# Mutating a minibinder against a bacterial YlxR domain-containing protein

Target, a bacterial YlxR domain-containing protein: MTDRRCVSCWKIKNRNDLIKITARNTDGKVIINPDSVTFGRSAYLCYNEVCIESVFKKNKLAKHLKASIPNELKGQLLDELRNS

Starting binder: SAFIRFIRGMSIDNAERFSEYLIRRYYRLKGEGASSGLIEMYASMIKIVLDELEDKYLEAEEEEQ

This is the structural model for those sequences.
């Protein structure tokens, strides 16, 4: 199945239209749009500033990924919008 | 395929445990210098299991609504 749910707005979209965030199984490192051999729990976000801001305001990523969220992740996600 | 049907029949907990086992095998085989064919086979299985897990999570969320 190719659809995933944005963890921020709860809309269901094709996973190719969402930012993928993975907590790597081996060490818990949080990676944005990882390669195909980065294995772990994943969350999906819309490519927009509103969804990114809201997910950090609501503090939902740590629970969803079962991982510690680095302070710089929000900035990195906002940078991903500029580069996409 | 029989593998996909096998994973679909698993509970979320069992599929999670199985994915963790396969990932440990993958890294062990890489550390041992196993053949690329064997390593790629494990990577393919892991991708399938994680994809099926994400489908299970989405389906479980839809049932709660």
């Amino acid at each position: 199945m190719t659809d995933r749910r944005c963890v921020s707005c709860w809309k269901i979209k094709n996973r190719n239209d969402l930012i993928k965030i993975t907590a790597r199984n081996t060490d818990g490192k949080v990676i944005i749009n990882p390669d195909s051999v980065t294995f772990g729990r994943s969350a999906y976000l819309c490519y927009n500033e509103v969804c990114i801001e809201s997910v950090f305001k609501k503090n939902k990523l740590a629970k969803h990924l079962k991982a510690s969220i680095p302070n710089e992740l929000k900035g990195q996600l906002l940078d991903e919008l500029r580069n996409s | 395929s029989a593998f996909i049907r096998f994973i679909r029949g698993m509970s979320i907990d069992n599929a999670e445990r199985f994915s963790e086992y396969l990932i440990r095998r993958y890294y062990r085989l890489k550390g041992e210098g196993a053949s690329s064919g064997l390593i790629e086979m494990y990577a393919s299985m892991i991708k399938i299991v994680l994809d099926e897990l994400e489908d299970k999570y989405l389906e479980a969320e839809e049932e709660e609504q």

Every structure and every effect on binding described here was predicted by computation, not measured.

## 1. L50P

L50, in the binder's third helix, lay against target F39 and was changed to proline. The result was a large predicted loss, and the starting design remained the incumbent. The mutant could not be placed on the target with confidence. Proline lacks the amide hydrogen that a helix uses for hydrogen bonding, so it probably distorted helix 3.

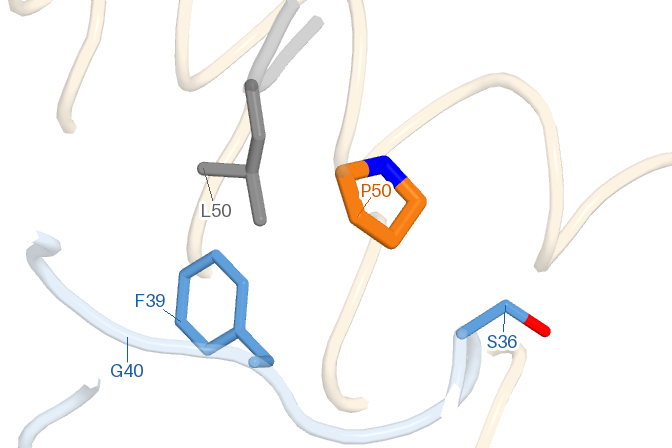
L50P near target S36, F39 and G40, with the old side chain gray, the new one orange and target residues blue. These views use one predicted model apiece and draw its polar contacts as dashes; some don't hold up in repeat predictions, and the text doesn't count them.

## 2. I46R and D55E

Two helix 3 residues changed together. I46 had touched target F39, while D55 had formed a salt bridge with target R4 and met target M1 through packing and a backbone hydrogen bond. The pair was predicted to be strongly deleterious and was dropped. No reliable binding mode emerged. A charged arginine may have suited the F39 ring poorly, but this mutant could not separate the two mutations.

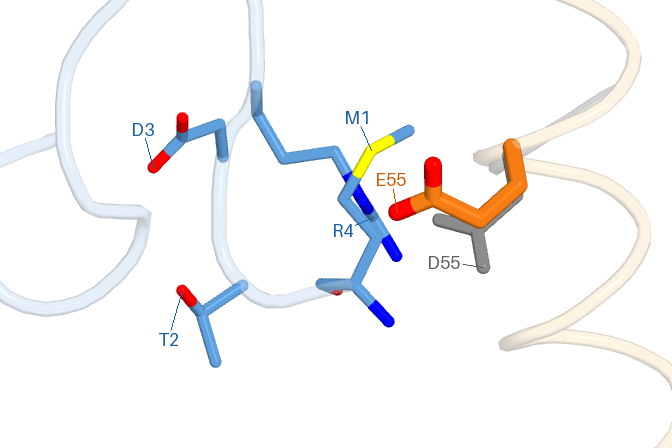
D55E laid onto the earlier design's pose, with target M1, T2, D3 and R4.

## 3. I23Y

In helix 2, tyrosine replaced I23, which rested on target N25 and F39. The mutant was expected to be a weaker binder and was set aside. Y23 kept both neighbours, but the binder shifted, gaining hydrogen bonds from E54 to target S42 and from Y57 to target R41. The bulkier ring perhaps forced a poorer overall fit despite these additions.

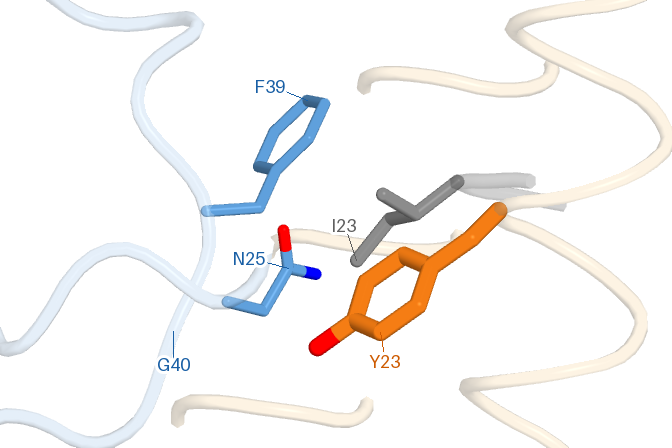
I23Y beside target N25, F39 and G40.

## 4. E59L

E59, a helix 3 residue that only grazed target M1, became leucine. This was a predicted gain, and the mutant became the incumbent. L59 made no lasting contact with the target, so the contacts did not explain the result. Leucine's strong helix preference, or the removal of a charge from an acidic stretch, may have helped indirectly.

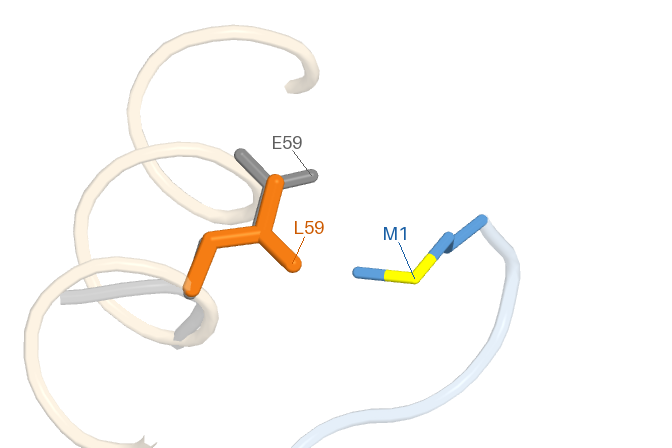
E59L shown with target M1.

## 5. D55E

D55, salt-bridged to target R4 in the incumbent, was now lengthened to glutamate by itself. A predicted loss followed, so aspartate stayed. E55 lay against target M1 and no longer paired with R4. The charge was unchanged, which suggested that the extra methylene placed the carboxylate less well in this background.

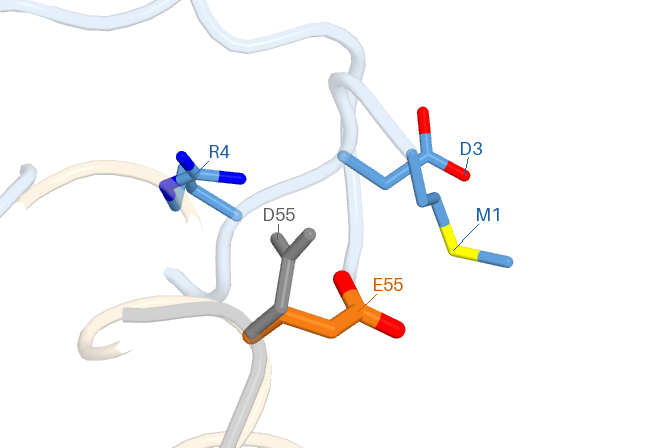
D55E with target M1, D3 and R4.

## 6. L58M

Further along helix 3, methionine replaced L58, which leaned on target R5. The mutation was predicted to be beneficial and was carried forward with E59L. M58 retained R5 and also reached target W10 and H64. Its longer, unbranched side chain probably adapted to this surface more readily than leucine did.

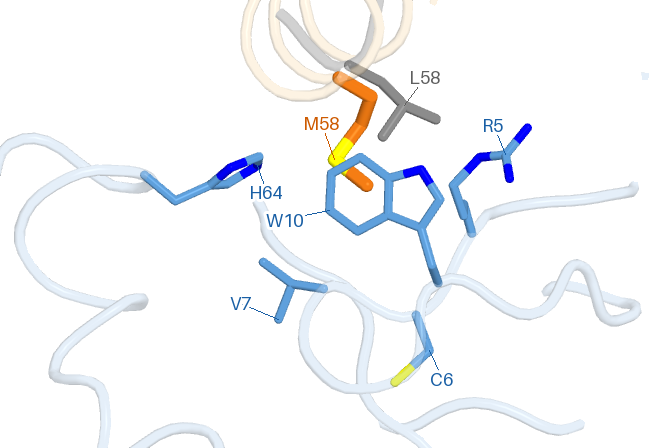
L58M, with the old binder laid onto the new pose, among target R5, C6, V7, W10 and H64.

## 7. L50Q

Binder L50, still against target F39, was changed to glutamine. The effect was predicted to be neutral, and the incumbent stood. Q50 touched target F39 and G40 and hydrogen-bonded to the G40 backbone, while binder D55 and M58 picked up contacts with target M1. These additions may have just repaid the cost of partly burying a polar group. Tolerance of glutamine also supported a backbone explanation for the proline result.

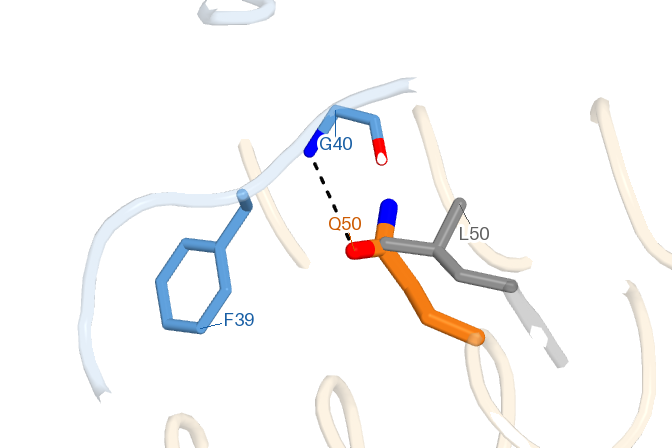
L50Q next to target F39 and G40.

## 8. E54L and E61F

Two helix 3 glutamates became hydrophobic. E54 had contacted target Y44, E61 had contacted target W10, and both had hydrogen-bonded to target H64. Predicted binding hardly moved, and neither mutation was kept. L54 stayed on Y44, and F61 lay against target W10, K63 and H64, but the hydrogen bonds disappeared, as did binder D55's salt bridge to target R4. Added packing may have balanced the lost polar interactions.

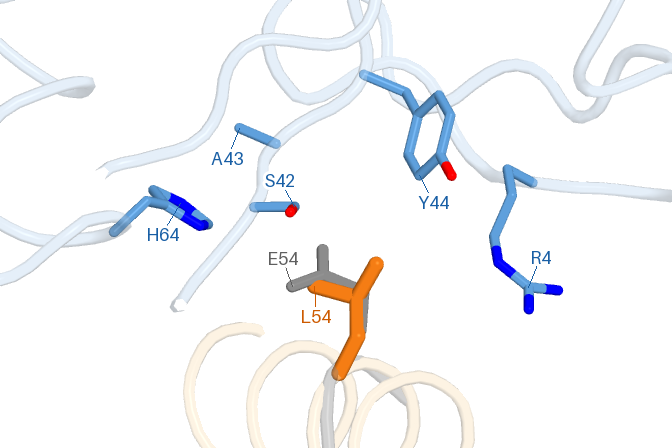
E54L among target R4, S42, A43, Y44 and H64.

## 9. Y57R

Arginine replaced Y57, a helix 3 residue resting on target R41. The mutant was expected to bind about as well as the incumbent, which was retained. R57 still touched R41, although this brought two positive charges close together. Flexible arginines can keep their charges solvated, which may have softened the repulsion.

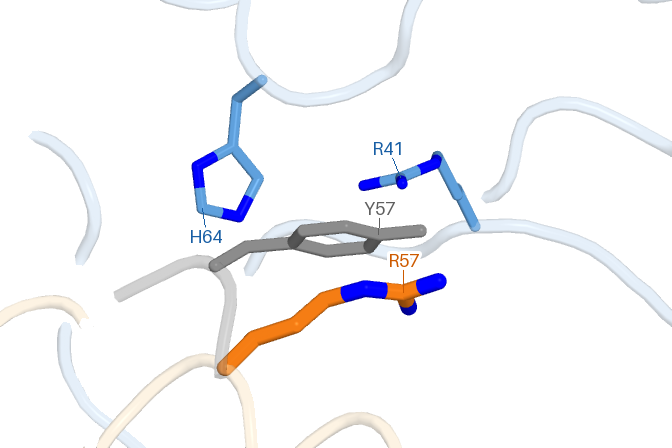
Y57R with target R41 and H64.

## 10. D55E

Glutamate was tried again at binder D55, still paired with target R4, now in a design carrying M58. This time the mutation was predicted to be neutral, and it was not adopted. E55 again gave up the salt bridge and touched target M1, but it also hydrogen-bonded to the M1 backbone. That bond, absent in mutant 5, may have compensated, illustrating how a mutation's effect can depend on its background.

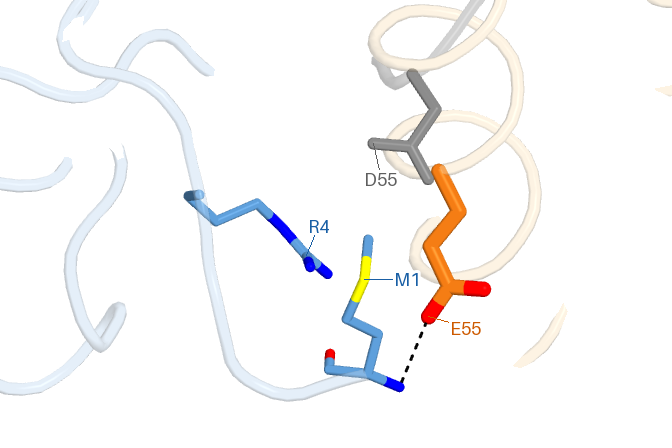
D55E alongside target M1 and R4.

## 11. K47N and D51S

Two charged helix 3 residues became smaller, neutral ones. K47 had lain against target S36, and D51 had formed a salt bridge with target R15. The double mutant was expected to be a stronger binder and took over as the incumbent. N47 hydrogen-bonded to the S36 backbone, while S51 bonded to target R4 through both backbone and side chain. Short polar groups seemed to fit this surface well, although neither mutation could be credited alone.

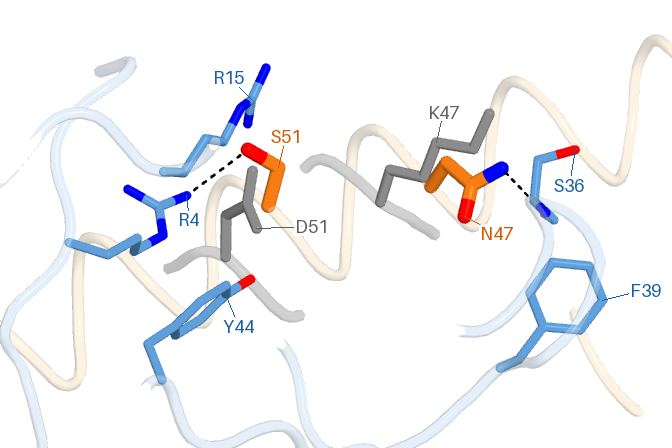
D51S and K47N with target R4, R15, S36, F39 and Y44.

## 12. A43L and S51N

This mutant enlarged two helix 3 residues: A43, which touched target F39, and S51, which hydrogen-bonded to target R4. The predicted loss was large, and both mutations were discarded. L43 contacted target V37 as well as F39, and N51 kept the R4 bonds while adding target R15. In helix 2, binder Y27 gained contact with F39 and I23 lost target N25. Crowding at either mutated site may have disturbed the seating of the helices, despite the added contacts.

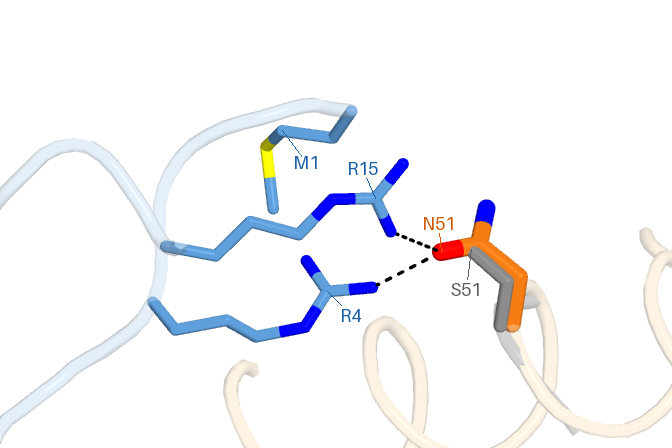
S51N near target M1, R4 and R15.

## 13. Y57R

Binder Y57, which by now both touched and hydrogen-bonded to target R41, was again changed to arginine. There was no clear predicted gain or loss, so tyrosine remained. R57 kept neither interaction and sat near the like charge of R41, while binder Q65 lost contact with target W10. The tyrosine's contacts apparently contributed little.

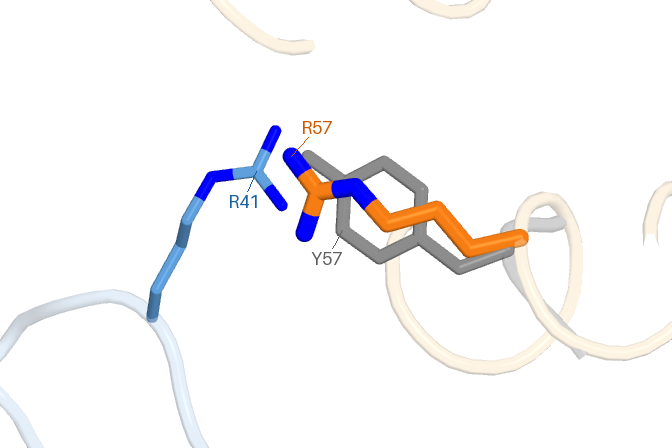
Y57R beside target R41.

## 14. M58Y

Binder M58, lying against target M1 and R4 in this incumbent, became tyrosine. The mutation was predicted to be deleterious and was not retained. Y58 rested on target R5 instead, and binder E61 lost its salt bridge to that arginine. The rigid ring probably interfered with a charge pair that flexible methionine had accommodated.

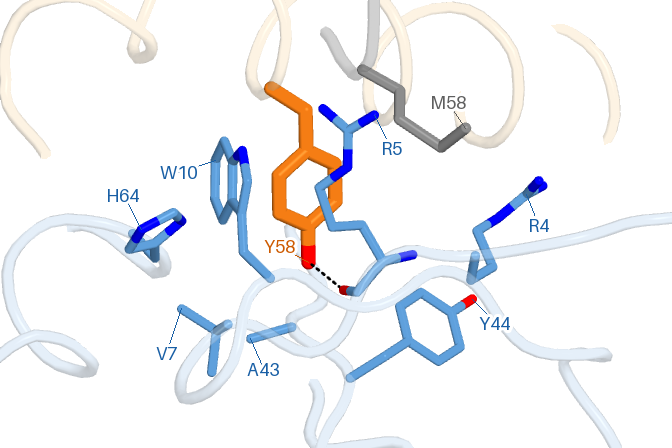
M58Y among target R4, R5, V7, W10, A43, Y44 and H64.

## 15. L50F

Phenylalanine replaced binder L50, a neighbour of target F39. Expected binding was essentially unchanged, and leucine stayed. F50 contacted target G40 rather than F39, and binder Q65 lost its contact with target W10. The larger ring seemed to find room without gaining anything from the nearby aromatic residue.

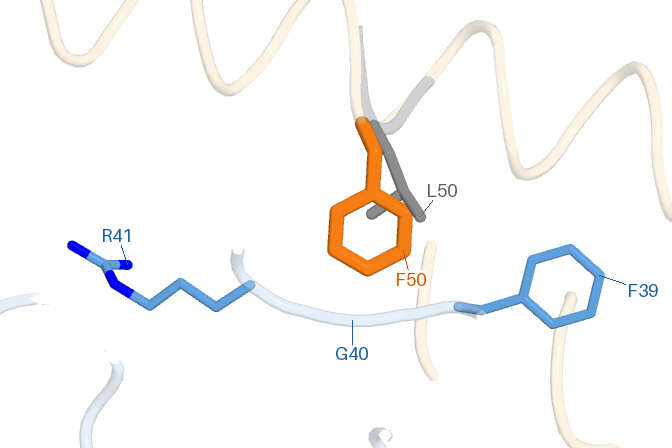
L50F with target F39, G40 and R41.

## 16. E61L

Near the end of helix 3, E61 formed a salt bridge with target R5 and touched target W10. Changing it to leucine gave a predicted loss, leaving the incumbent in place. L61 preserved the W10 contact but could not pair with R5, the likely cause. Mutant 8 had lost this glutamate without net cost, but it carried phenylalanine and a second mutation, and its parent lacked this salt bridge.

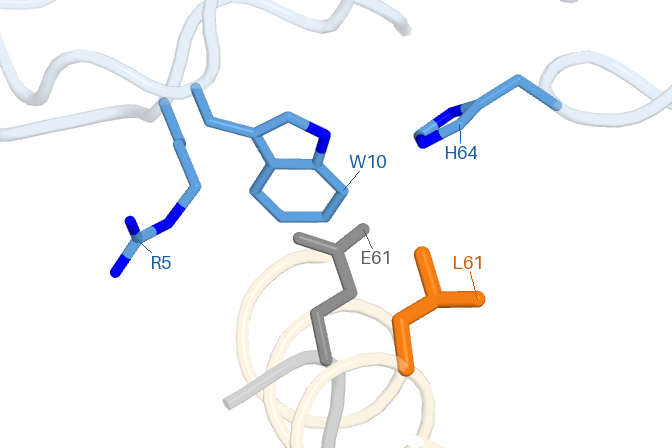
E61L near target R5, W10 and H64.

## 17. N47I

Binder N47, hydrogen-bonded to the backbone of target S36, was replaced with isoleucine. This mutant was expected to be a weaker binder, so asparagine was kept. I47 still touched S36, but its hydrocarbon side chain could not make the bond. The result suggested that the hydrogen bond mattered more here than simply filling the space.

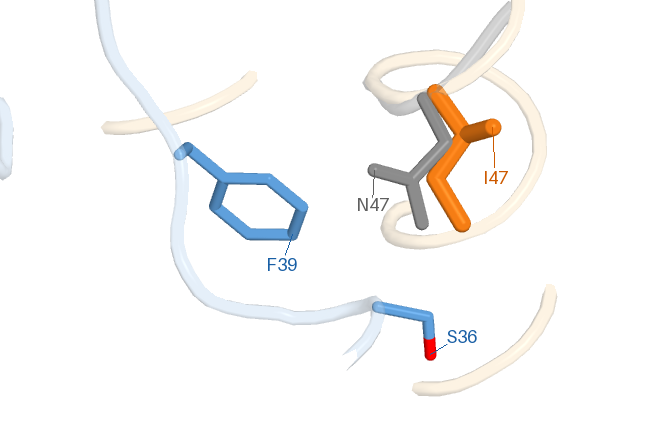
N47I beside target S36 and F39.

## The final design and what the target favors

The best design was mutant 11, carrying K47N, D51S, L58M and E59L. It was expected to be a much stronger binder than the starting design, and its interface was predicted with confidence.

Final binder: SAFIRFIRGMSIDNAERFSEYLIRRYYRLKGEGASSGLIEMYASMINIVLSELEDKYMLAEEEEQ

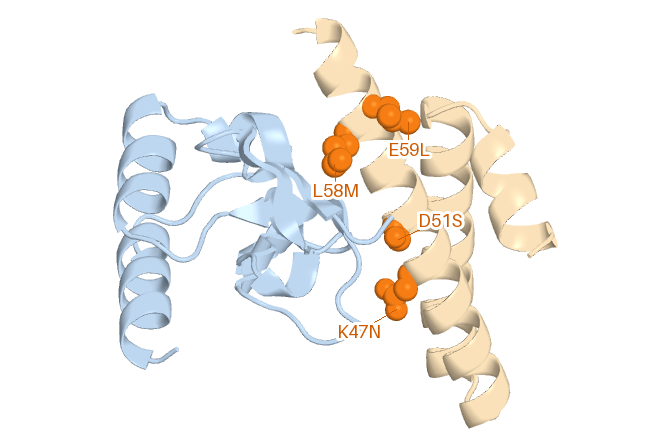
The whole final complex, with the target pale blue, the binder pale orange and side chains that differ from the start as orange spheres.

The predictions favored a hydrophobic cradle around target F39, built from binder I23, Y26, A43, I46 and L50. Beside it they favored short hydrogen-bonding residues: asparagine at 47 for the backbone of target S36 and, introduced with it, serine at 51 for target R4. Acidic residues faced the target's arginines, with E54 and D55 meeting R4, E61 and E62 meeting R5, and E16 meeting R41, although E16 and E62 were never varied. Flexible methionine did best at 58, and leucine at 59 helped without a steady contact. Position 50 tolerated glutamine or phenylalanine, and 57 tolerated arginine.

The predictions disfavored proline at binder position 50, tyrosine at 23 or 58, and aliphatic replacements that removed the polar bonds of N47 or E61. Glutamate at 55 was neutral at best. Both double mutants that enlarged residue 43 or 46 beside target F39 fared very poorly, which argued for caution with bulk there, although neither isolated the cause.